# Tuning an antibody against the DNAJC14 J domain

A methionine on a target helix is the landmark of this site, contacted by both chains of the starting antibody Fv. The target is the J domain of human DnaJ homolog subfamily C member 14 (DNAJC14). All structures and binding effects here are computed rather than measured, and may be mistaken.

Target sequence: NPFHVLGVEATASDVELKKAYRQLAVMVHPDKNHHPRAEEAFKVLRAAWDIVSNAEKRKEYEMKR

Starting design: VH: EVQLVQSGAEVKKPGSSVKVSCKASGGNFSDSIISWVRQAPGQGLEWMGGIIPIIGIPNYAQKFQGRVTITADESTSTAYMELSSLRSEDTAVYYCARLIARGLANLIWGQGTLVTVSS VL: NFMLTQPHSVSESPGKTVTISCTRSSGDIEDFFVYWYQQRPGSAPTTVIYRDDKRPSGVPDRFSGSIDSSSNSASLTISGLKTEDEADYYCQSDSDSYFEEVFGGGTKLTVL

Co-folded model of the target and the binder:
């Protein structure tokens, strides 16, 4: 569930989604955090963002649920 | 009910270390971000760092980098903050807080732990 | 990094409305979440607004948060002031360079 990964409601606005992604991304981005698990955490976070950041992809995910 | 319960007050000498615990009850410990914030007497709130417990990845404020260690134990739902090389300026109330949380969990603060650094 | 600037103190009478500002020194405030905390004397802070304008369970609807992009500021508005609202209020937001939670300097609200 990409909304759960981002810590937001499924009804979140695009603005809220972007803020949530940015907040979490800064914590785990491999350029900023060299912890071994940061890269894997960032990949999971990025995959969730890729689903919800595009209106068509978000609509497809919501219909498929 | 979600609660964060911290360890008791401590009196420390300069140059020593302190480790404060923060036990979460209720709510999801693993998915939240646990922050550590301190408040010196008569002063405002100062962020020290935080951790995502499920991943175990800490982030530290630049001011405390090298002196602070933040960890989490998922099995006991407890976060820890250790501050080393204590000085009198480190006298403060230390709070843990869920300031950024996943899901609908309440955003809450622990009761605070007074750490007094004196010779 | 950046600073969040709040007025040192504000005062208003019971039943009236007060607004506490929180101005971000660099970066666009609309790009980051803003949180508001209430701290009564001798007590731990409690969260009254999260993610700009949302209220945690148990916080009265007379507390509201807003963002003003033109002034690069956030505001906490408290209507129908009660004597129990007398407290210190802190805003908080994040940096985009490194993860860092930055607090404003705090505002002492006096209810006269």
């Amino acid at each position: 569930n990409p909304f759960h990964v981002l810590g937001v409601e499924a009804t979140a606005s695009d603005v809220e989604l972007k803020k949530a992604y940015r907040q979490l991304a800064v914590m785990v981005h491999p350029d900023k955090n060299h912890h071994p698990r940061a890269e894997e955490a960032f990949k999971v976070l990025r995959a969730a963002w890729d689903i919800v950041s595009n209106a068509e992809k978000r609509k497809e995910y919501e219909m498929k649920r | 009910e979600v609660q964060l319960v911290q360890s008791g007050a401590e009196v420390k000498k300069p140059g020593s270390s302190v480790k404060v615990s923060c036990k979460a009850s209720g709510g999801n410990f693993s998915d939240s971000i646990i922050s550590w914030v301190r408040q010196a007497p008569g002063q405002g709130l100062e962020w020290m760092g935080g951790i995502i417990p499920i991943i175990g990845i800490p982030n530290y404020a630049q001011k405390f980098q090298g002196r602070v260690t933040i960890t989490a134990d998922e099995s006991t739902s407890t976060a820890y903050m250790e501050l080393s090389s204590l000085r009198s300026e480190d006298t403060a109330v230390y709070y843990c807080a869920r300031l950024i949380a996943r899901g609908l969990a309440n955003l809450i603060w622990g009761q605070g732990t007074l750490v007094t650094v004196s010779s | 990094n950046f600073m969040l600037t709040q007025p040192h103190s504000v005062s208003e009478s019971p039943g009236k409305t007060v607004t506490i500002s929180c101005t971000r020194s660099s970066g666009d405030i609309e790009d980051f979440f803003v949180y508001w905390y209430q701290q009564r004397p001798g007590s731990a802070p409690t969260t009254v607004i999260y993610r700009d304008d949302k209220r945690p369970s148990g916080v009265p609807d007379r507390f509201s948060g807003s963002i003003d992009s033109s002034s690069n500021s956030a505001s906490l508005t408290i209507s129908g002031l009660k004597t129990e609202d007398e407290a210190d209020y802190y805003c908080q937001s994040d940096s985009d360079s490194y993860f860092e939670e930055v607090f404003g300097g705090g505002t002492k609200l006096t209810v006269l």

Numbering runs sequentially along each chain rather than following an antibody scheme. Binder residues are labelled heavy or light; all others belong to the target. Each mutant is made from, and compared with, the baseline: the best design so far.

## 1. Heavy Ile55Phe

Heavy Ile55 rests against Ala41, and its backbone hydrogen-bonds to Arg37. Would you expect phenylalanine to loosen the binder's hold?

Prediction: No, it tightens it slightly, and this mutant becomes the baseline.

The ring keeps Ala41 and reaches Val28. Better coverage of this nonpolar patch probably outweighs the lost hydrogen bonds to Arg37 and, from heavy Asp31, to His4.

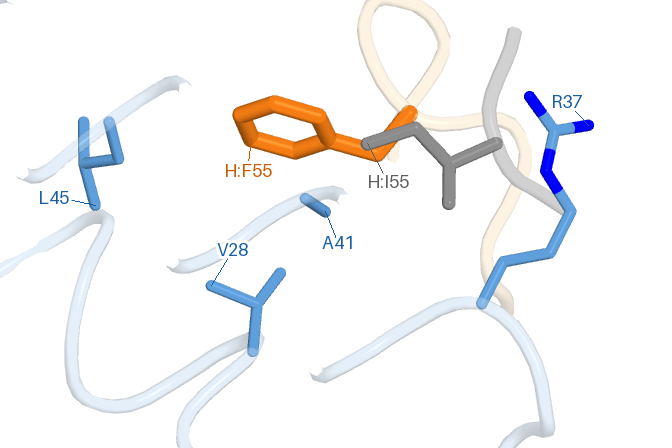
Heavy Ile55Phe, with the old side chain gray, the new one orange, and target Val28, Arg37, Ala41 and Leu45 blue. Here and below, any dashes link polar atoms that lie close in one sampled model; the description keeps to bonds found in a majority of the models.

## 2. Heavy Ile57Val

Heavy Ile57 lies against His35. Which predicted bin fits valine: stronger binder, weaker binder or no change?

Prediction: No real change. The baseline stays.

Valine keeps His35 and adds Asn33, so isoleucine's extra carbon appears dispensable.

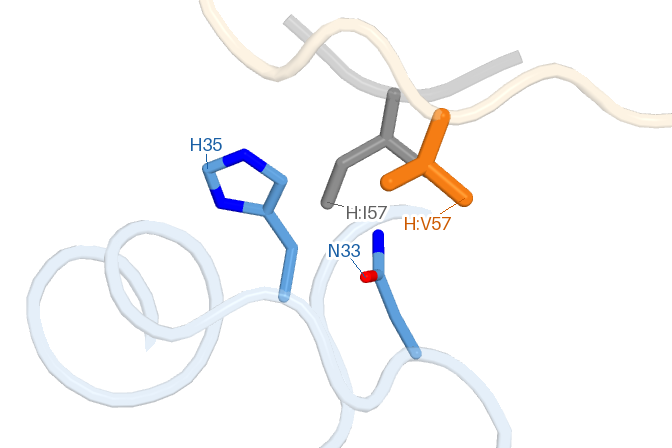
Heavy Ile57Val near target Asn33 and His35, with the old binder laid onto the new pose.

## 3. Heavy Ile57Val, light Glu30Asp and light Ser95Asp

Heavy Ile57 contacts His35, the light Glu30 backbone hydrogen-bonds to Lys19, and light Ser95 grazes Val26. Is this mutant predicted to bind worse than the baseline?

Prediction: No, it's better. All three mutations carry forward.

Heavy Val57 nestles among Val28, His35, Arg37 and Ala38, while neighbouring heavy Pro58 and heavy Asn59 gain hydrogen bonds. Both aspartates keep their predecessors' contacts. Since valine alone makes little difference, the gain probably needs at least one light-chain mutation, perhaps through a shift in how the antibody sits.

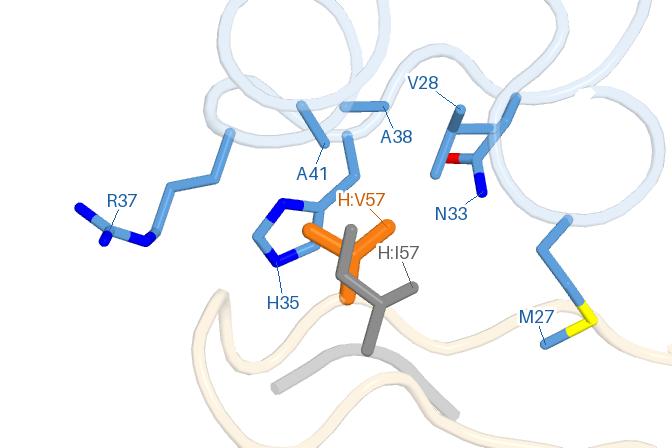
Heavy Ile57Val among target Val28, His35, Arg37 and Ala38.

## 4. Light Phe33Arg

Light Phe33 lies across Glu16, Lys19 and Ala20. Would you expect arginine to loosen the hold?

Prediction: Yes, it loosens. Phenylalanine stays.

Arginine keeps Lys19 and Ala20 and hydrogen-bonds to Gln23, but leaves Glu16. A flat ring probably covers this helical surface better than a flexible, polar side chain.

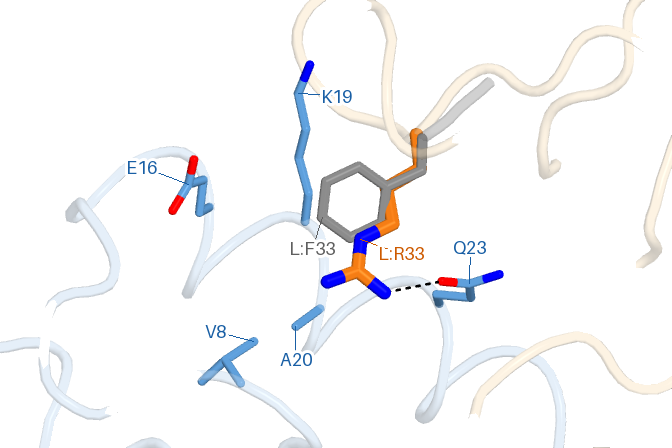
Light Phe33Arg beside target Glu16, Lys19, Ala20 and Gln23.

## 5. Heavy Ile52Val, heavy Ile54Ser and light Phe33Asn

Heavy Ile52 leans on Met27, heavy Ile54 brushes Arg37, and light Phe33 covers Glu16, Lys19 and Ala20. Is the expected result a stronger binder, a weaker binder or no change?

Prediction: Weaker binder. None of these mutations is kept.

Heavy Val52 retains Met27, heavy Ser54 has no stable contact, and light Asn33 touches Lys19 and hydrogen-bonds to Gln23. Light Arg51 switches its salt bridge from Glu16 to Glu9. Losing the ring again is a plausible cause, although this mutant cannot isolate it.

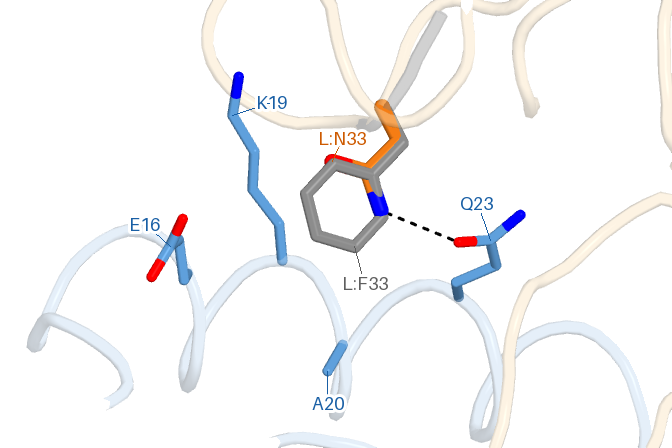
Light Phe33Asn beside target Glu16, Lys19, Ala20 and Gln23.

## 6. Heavy Ala101Leu

Heavy Ala101 only skims Gly7. Is the leucine mutant predicted to bind worse than the baseline?

Prediction: No, they're comparable. Alanine stays.

Leucine reaches Leu24, a reasonable hydrophobic pairing, but an added contact need not bring a net gain.

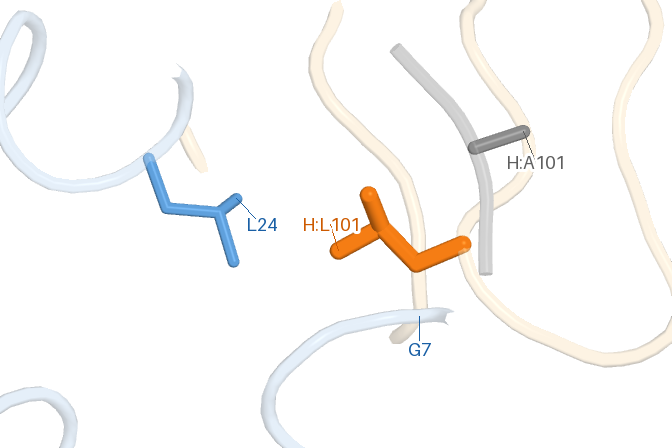
Heavy Ala101Leu with target Gly7 and Leu24.

## 7. Heavy Ile52Leu

Heavy Ile52 sits against Met27. Would you expect its isomer, leucine, to loosen the hold?

Prediction: No, the hold is about the same. The baseline stands.

Leucine only grazes Met27 and Val28, and light Arg51 loses its salt bridge to Glu16. New contacts from heavy Ile100 to Leu24 and heavy Arg102 to Val5 may compensate.

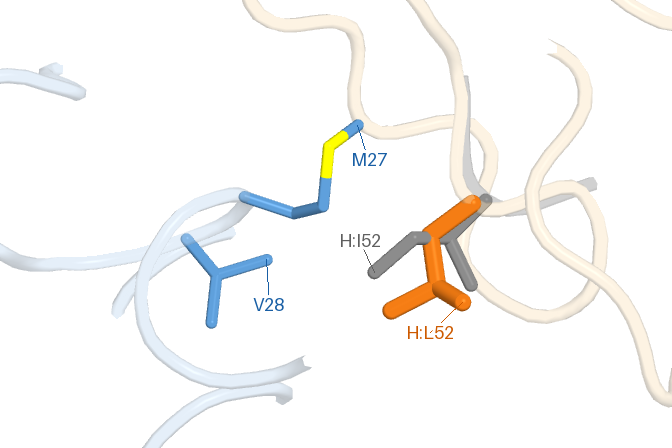
Heavy Ile52Leu with target Met27 and Val28.

## 8. Heavy Ile54Lys

Heavy Ile54 makes only glancing contact with Arg37. Where would you expect lysine to fall: stronger binder, weaker binder or no change?

Prediction: Slightly stronger binder. This becomes the baseline.

Lysine itself hardly reaches Val5 and Arg37. However, heavy Phe55 gains Leu45, heavy Arg102 hydrogen-bonds to His4, and light Phe32 meets Val26, suggesting an indirect benefit.

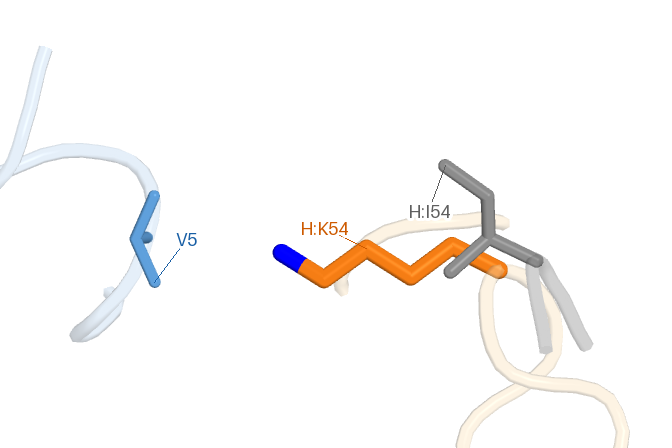
Heavy Ile54Lys near target Val5.

## 9. Heavy Arg102Val

Heavy Arg102 hydrogen-bonds to His4 and lies along His4 and Gly7. Is the valine mutant predicted to bind worse than the baseline?

Prediction: No, they're comparable. Arginine stays.

Valine still touches His4, and heavy Ile100 picks up Gly7. The arginine's charge and hydrogen bond therefore seem nonessential.

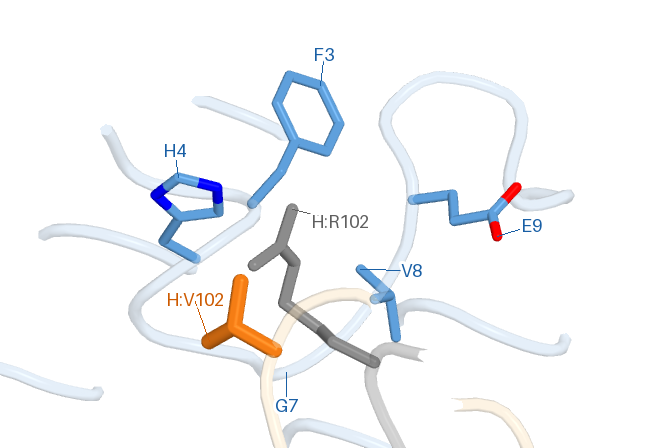
Heavy Arg102Val near target Phe3, His4, Gly7, Val8 and Glu9.

## 10. Heavy Arg102Thr, light Asp94Ser and light Phe99Asn

Heavy Arg102 contacts His4 and Gly7, and light Asp94 brushes Gln23 and Val26. Light Phe99 fits against target Val26, His29, Asp31 and Lys32, with a backbone hydrogen bond to Lys32. Would you expect these mutations to loosen the hold?

Prediction: Yes, it loosens. The baseline is retained.

Heavy Thr102 and light Ser94 make only faint contacts. Light Asn99 keeps Val26 and Lys32 and hydrogen-bonds to the Val26 backbone, but gives up His29 and Asp31. Heavy Asn59 also loses its hydrogen bonds. The missing ring may matter, though no single mutation can be blamed.

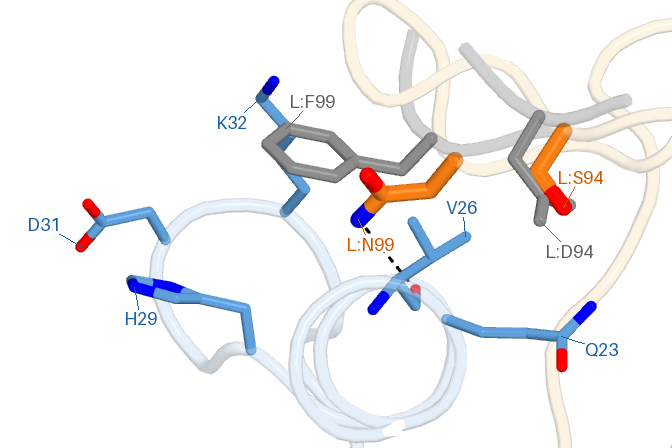
Light Phe99Asn and light Asp94Ser with target Gln23, Val26, His29, Asp31 and Lys32.

## 11. Heavy Ile52Trp

Heavy Ile52 contacts Met27. Which predicted bin suits the much larger tryptophan: stronger binder, weaker binder or no change?

Prediction: No appreciable change. Isoleucine stays.

Tryptophan rests on Val28 instead, while heavy Phe55 trades Leu45 for Arg37 and Glu40. The interface seems able to accommodate different hydrophobic shapes here.

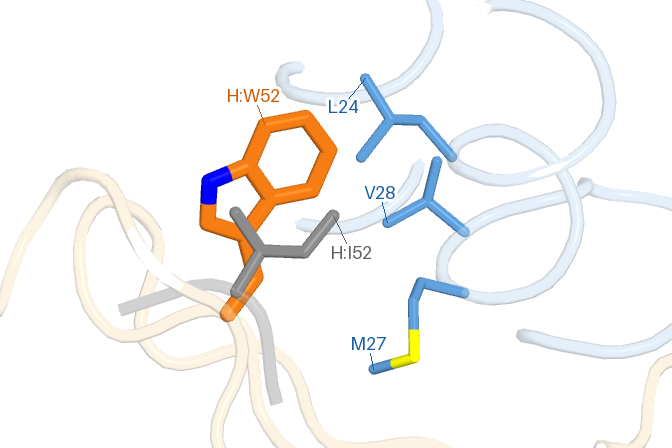
Heavy Ile52Trp with target Leu24, Met27 and Val28.

## 12. Heavy Gly56Trp

Heavy Gly56 is just within reach of His35 and Arg37. Is the tryptophan mutant predicted to bind worse than the baseline?

Prediction: No, they're about equal. Glycine stays.

The ring lies against Arg37, but heavy Phe55 loses its backbone hydrogen bond to that residue. Heavy Asn28 and heavy Asp31 gain hydrogen bonds to His4, so gains and losses may cancel.

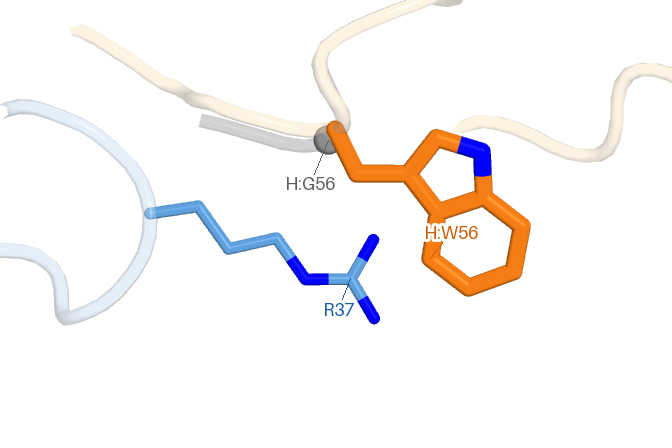
Heavy Gly56Trp beside target Arg37.

## 13. Heavy Pro58Asn

Heavy Pro58 rests on His35, and its backbone hydrogen-bonds to Asn33. Would you expect asparagine to loosen the hold?

Prediction: Yes, it loosens. Proline stays.

The Asn33 bond survives, but the His35 contact goes, and heavy Phe55 loses Val44, Leu45 and its bond to Arg37. Proline's rigid ring probably both supplies packing and steadies this loop, CDR-H2.

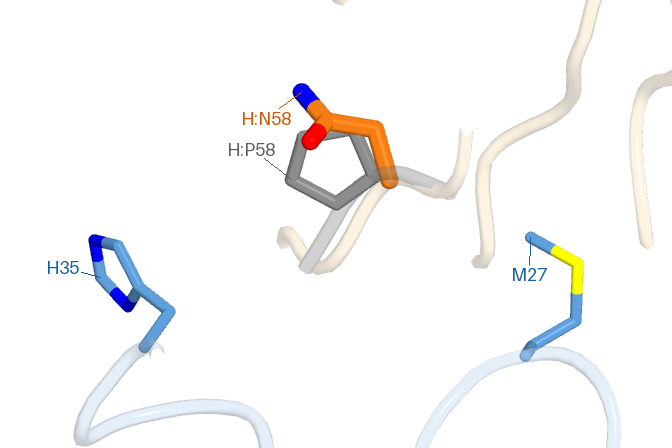
Heavy Pro58Asn with target Met27 and His35.

## 14. Heavy Ile52Asn, heavy Ile100Asn and light Tyr35Phe

Heavy Ile52 touches Met27, heavy Ile100 touches Leu24, and light Tyr35 both contacts and hydrogen-bonds to Gln23. Do you expect a stronger binder, a weaker binder or no change?

Prediction: Weaker binder. These mutations are dropped.

Heavy Asn52 scarcely reaches Met27, and heavy Asn100 leaves Leu24 to hydrogen-bond to Gln23. Light Phe35 still touches Gln23 but lacks the bonding hydroxyl. Reduced hydrophobic packing, the missing hydroxyl or both could be responsible.

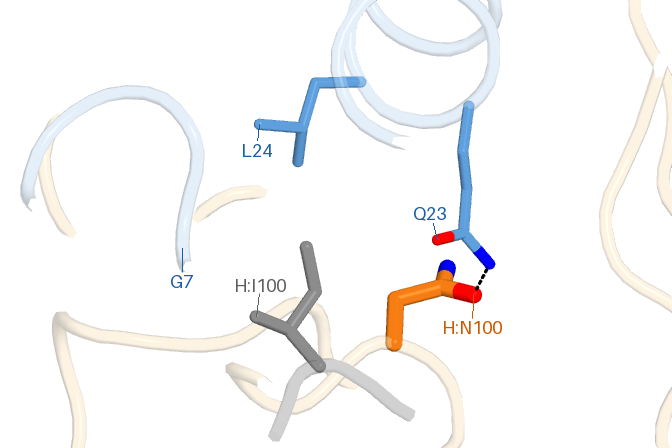
Heavy Ile100Asn with target Gly7, Gln23 and Leu24.

## 15. Heavy Ile51Lys

Heavy Ile51 has only marginal contact with Met27. Is the lysine mutant predicted to bind worse than the baseline?

Prediction: No, they're comparable. The baseline stands.

Lysine's contact with Met27 is equally faint, suggesting that this side chain contributes little directly. Elsewhere, heavy Arg102 exchanges its His4 hydrogen bond for one to the Val8 backbone and a salt bridge with Glu9.

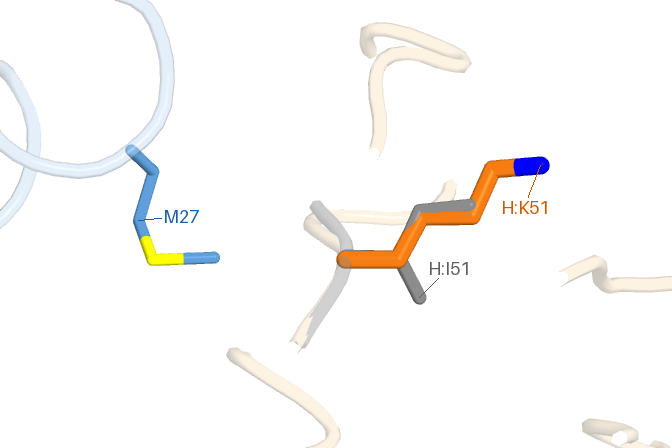
Heavy Ile51Lys near target Met27.

## What this target wants from a binder

The best design is mutant 8, carrying heavy Ile54Lys, heavy Ile55Phe, heavy Ile57Val, light Glu30Asp and light Ser95Asp. It is predicted to bind far better than the start, with a confidently modelled interface.

Final design: VH: EVQLVQSGAEVKKPGSSVKVSCKASGGNFSDSIISWVRQAPGQGLEWMGGIIPKFGVPNYAQKFQGRVTITADESTSTAYMELSSLRSEDTAVYYCARLIARGLANLIWGQGTLVTVSS VL: NFMLTQPHSVSESPGKTVTISCTRSSGDIDDFFVYWYQQRPGSAPTTVIYRDDKRPSGVPDRFSGSIDSSSNSASLTISGLKTEDEADYYCQSDDDSYFEEVFGGGTKLTVL

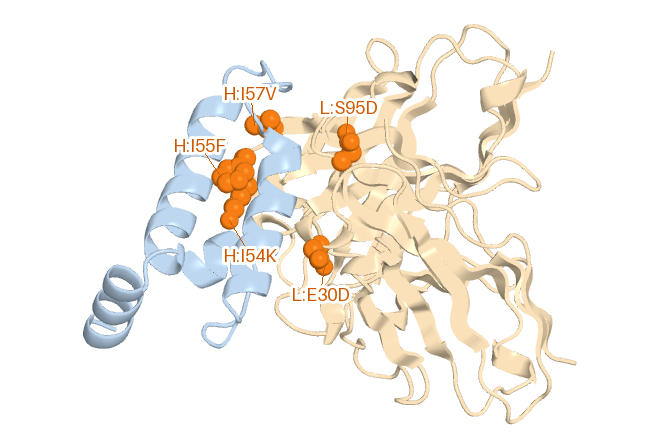
The final complex, with the target pale blue, the binder pale orange and side chains that differ from the start as orange spheres.

On the heavy chain, the predictions favor nonpolar cover around Met27 and the neighbouring helix. Heavy Phe55 spans Ala41, Val44 and Leu45, heavy Val57 fits by Val28 and Ala38, and heavy Pro58 rests on His35. Heavy Ile33, heavy Ile52 and heavy Ile100 together cover Leu24 and Met27, with leucine or tryptophan also acceptable at heavy 52. Heavy positions 51, 56, 101 and 102 tolerate the single mutations tried, and heavy 54 slightly favors lysine over isoleucine.

On the light chain, the favored design keeps aromatic rings: light Phe33 by Lys19 and Ala20, light Tyr35 at Gln23, and light Phe99 between Val26 and Lys32. Complementary charges accompany them, though none is tested by mutation: light Asp31 pairs with Arg22, light Asp52 with Lys19, and light Arg51 and light Lys54 with Glu16.

The predictions argue against polar replacements for light Phe33 and heavy Pro58. Combined mutants suggest similar caution at heavy 52, heavy 100 and light 99. On this surface, avoid giving up a well-seated ring or hydrophobic side chain merely to add a hydrogen bond.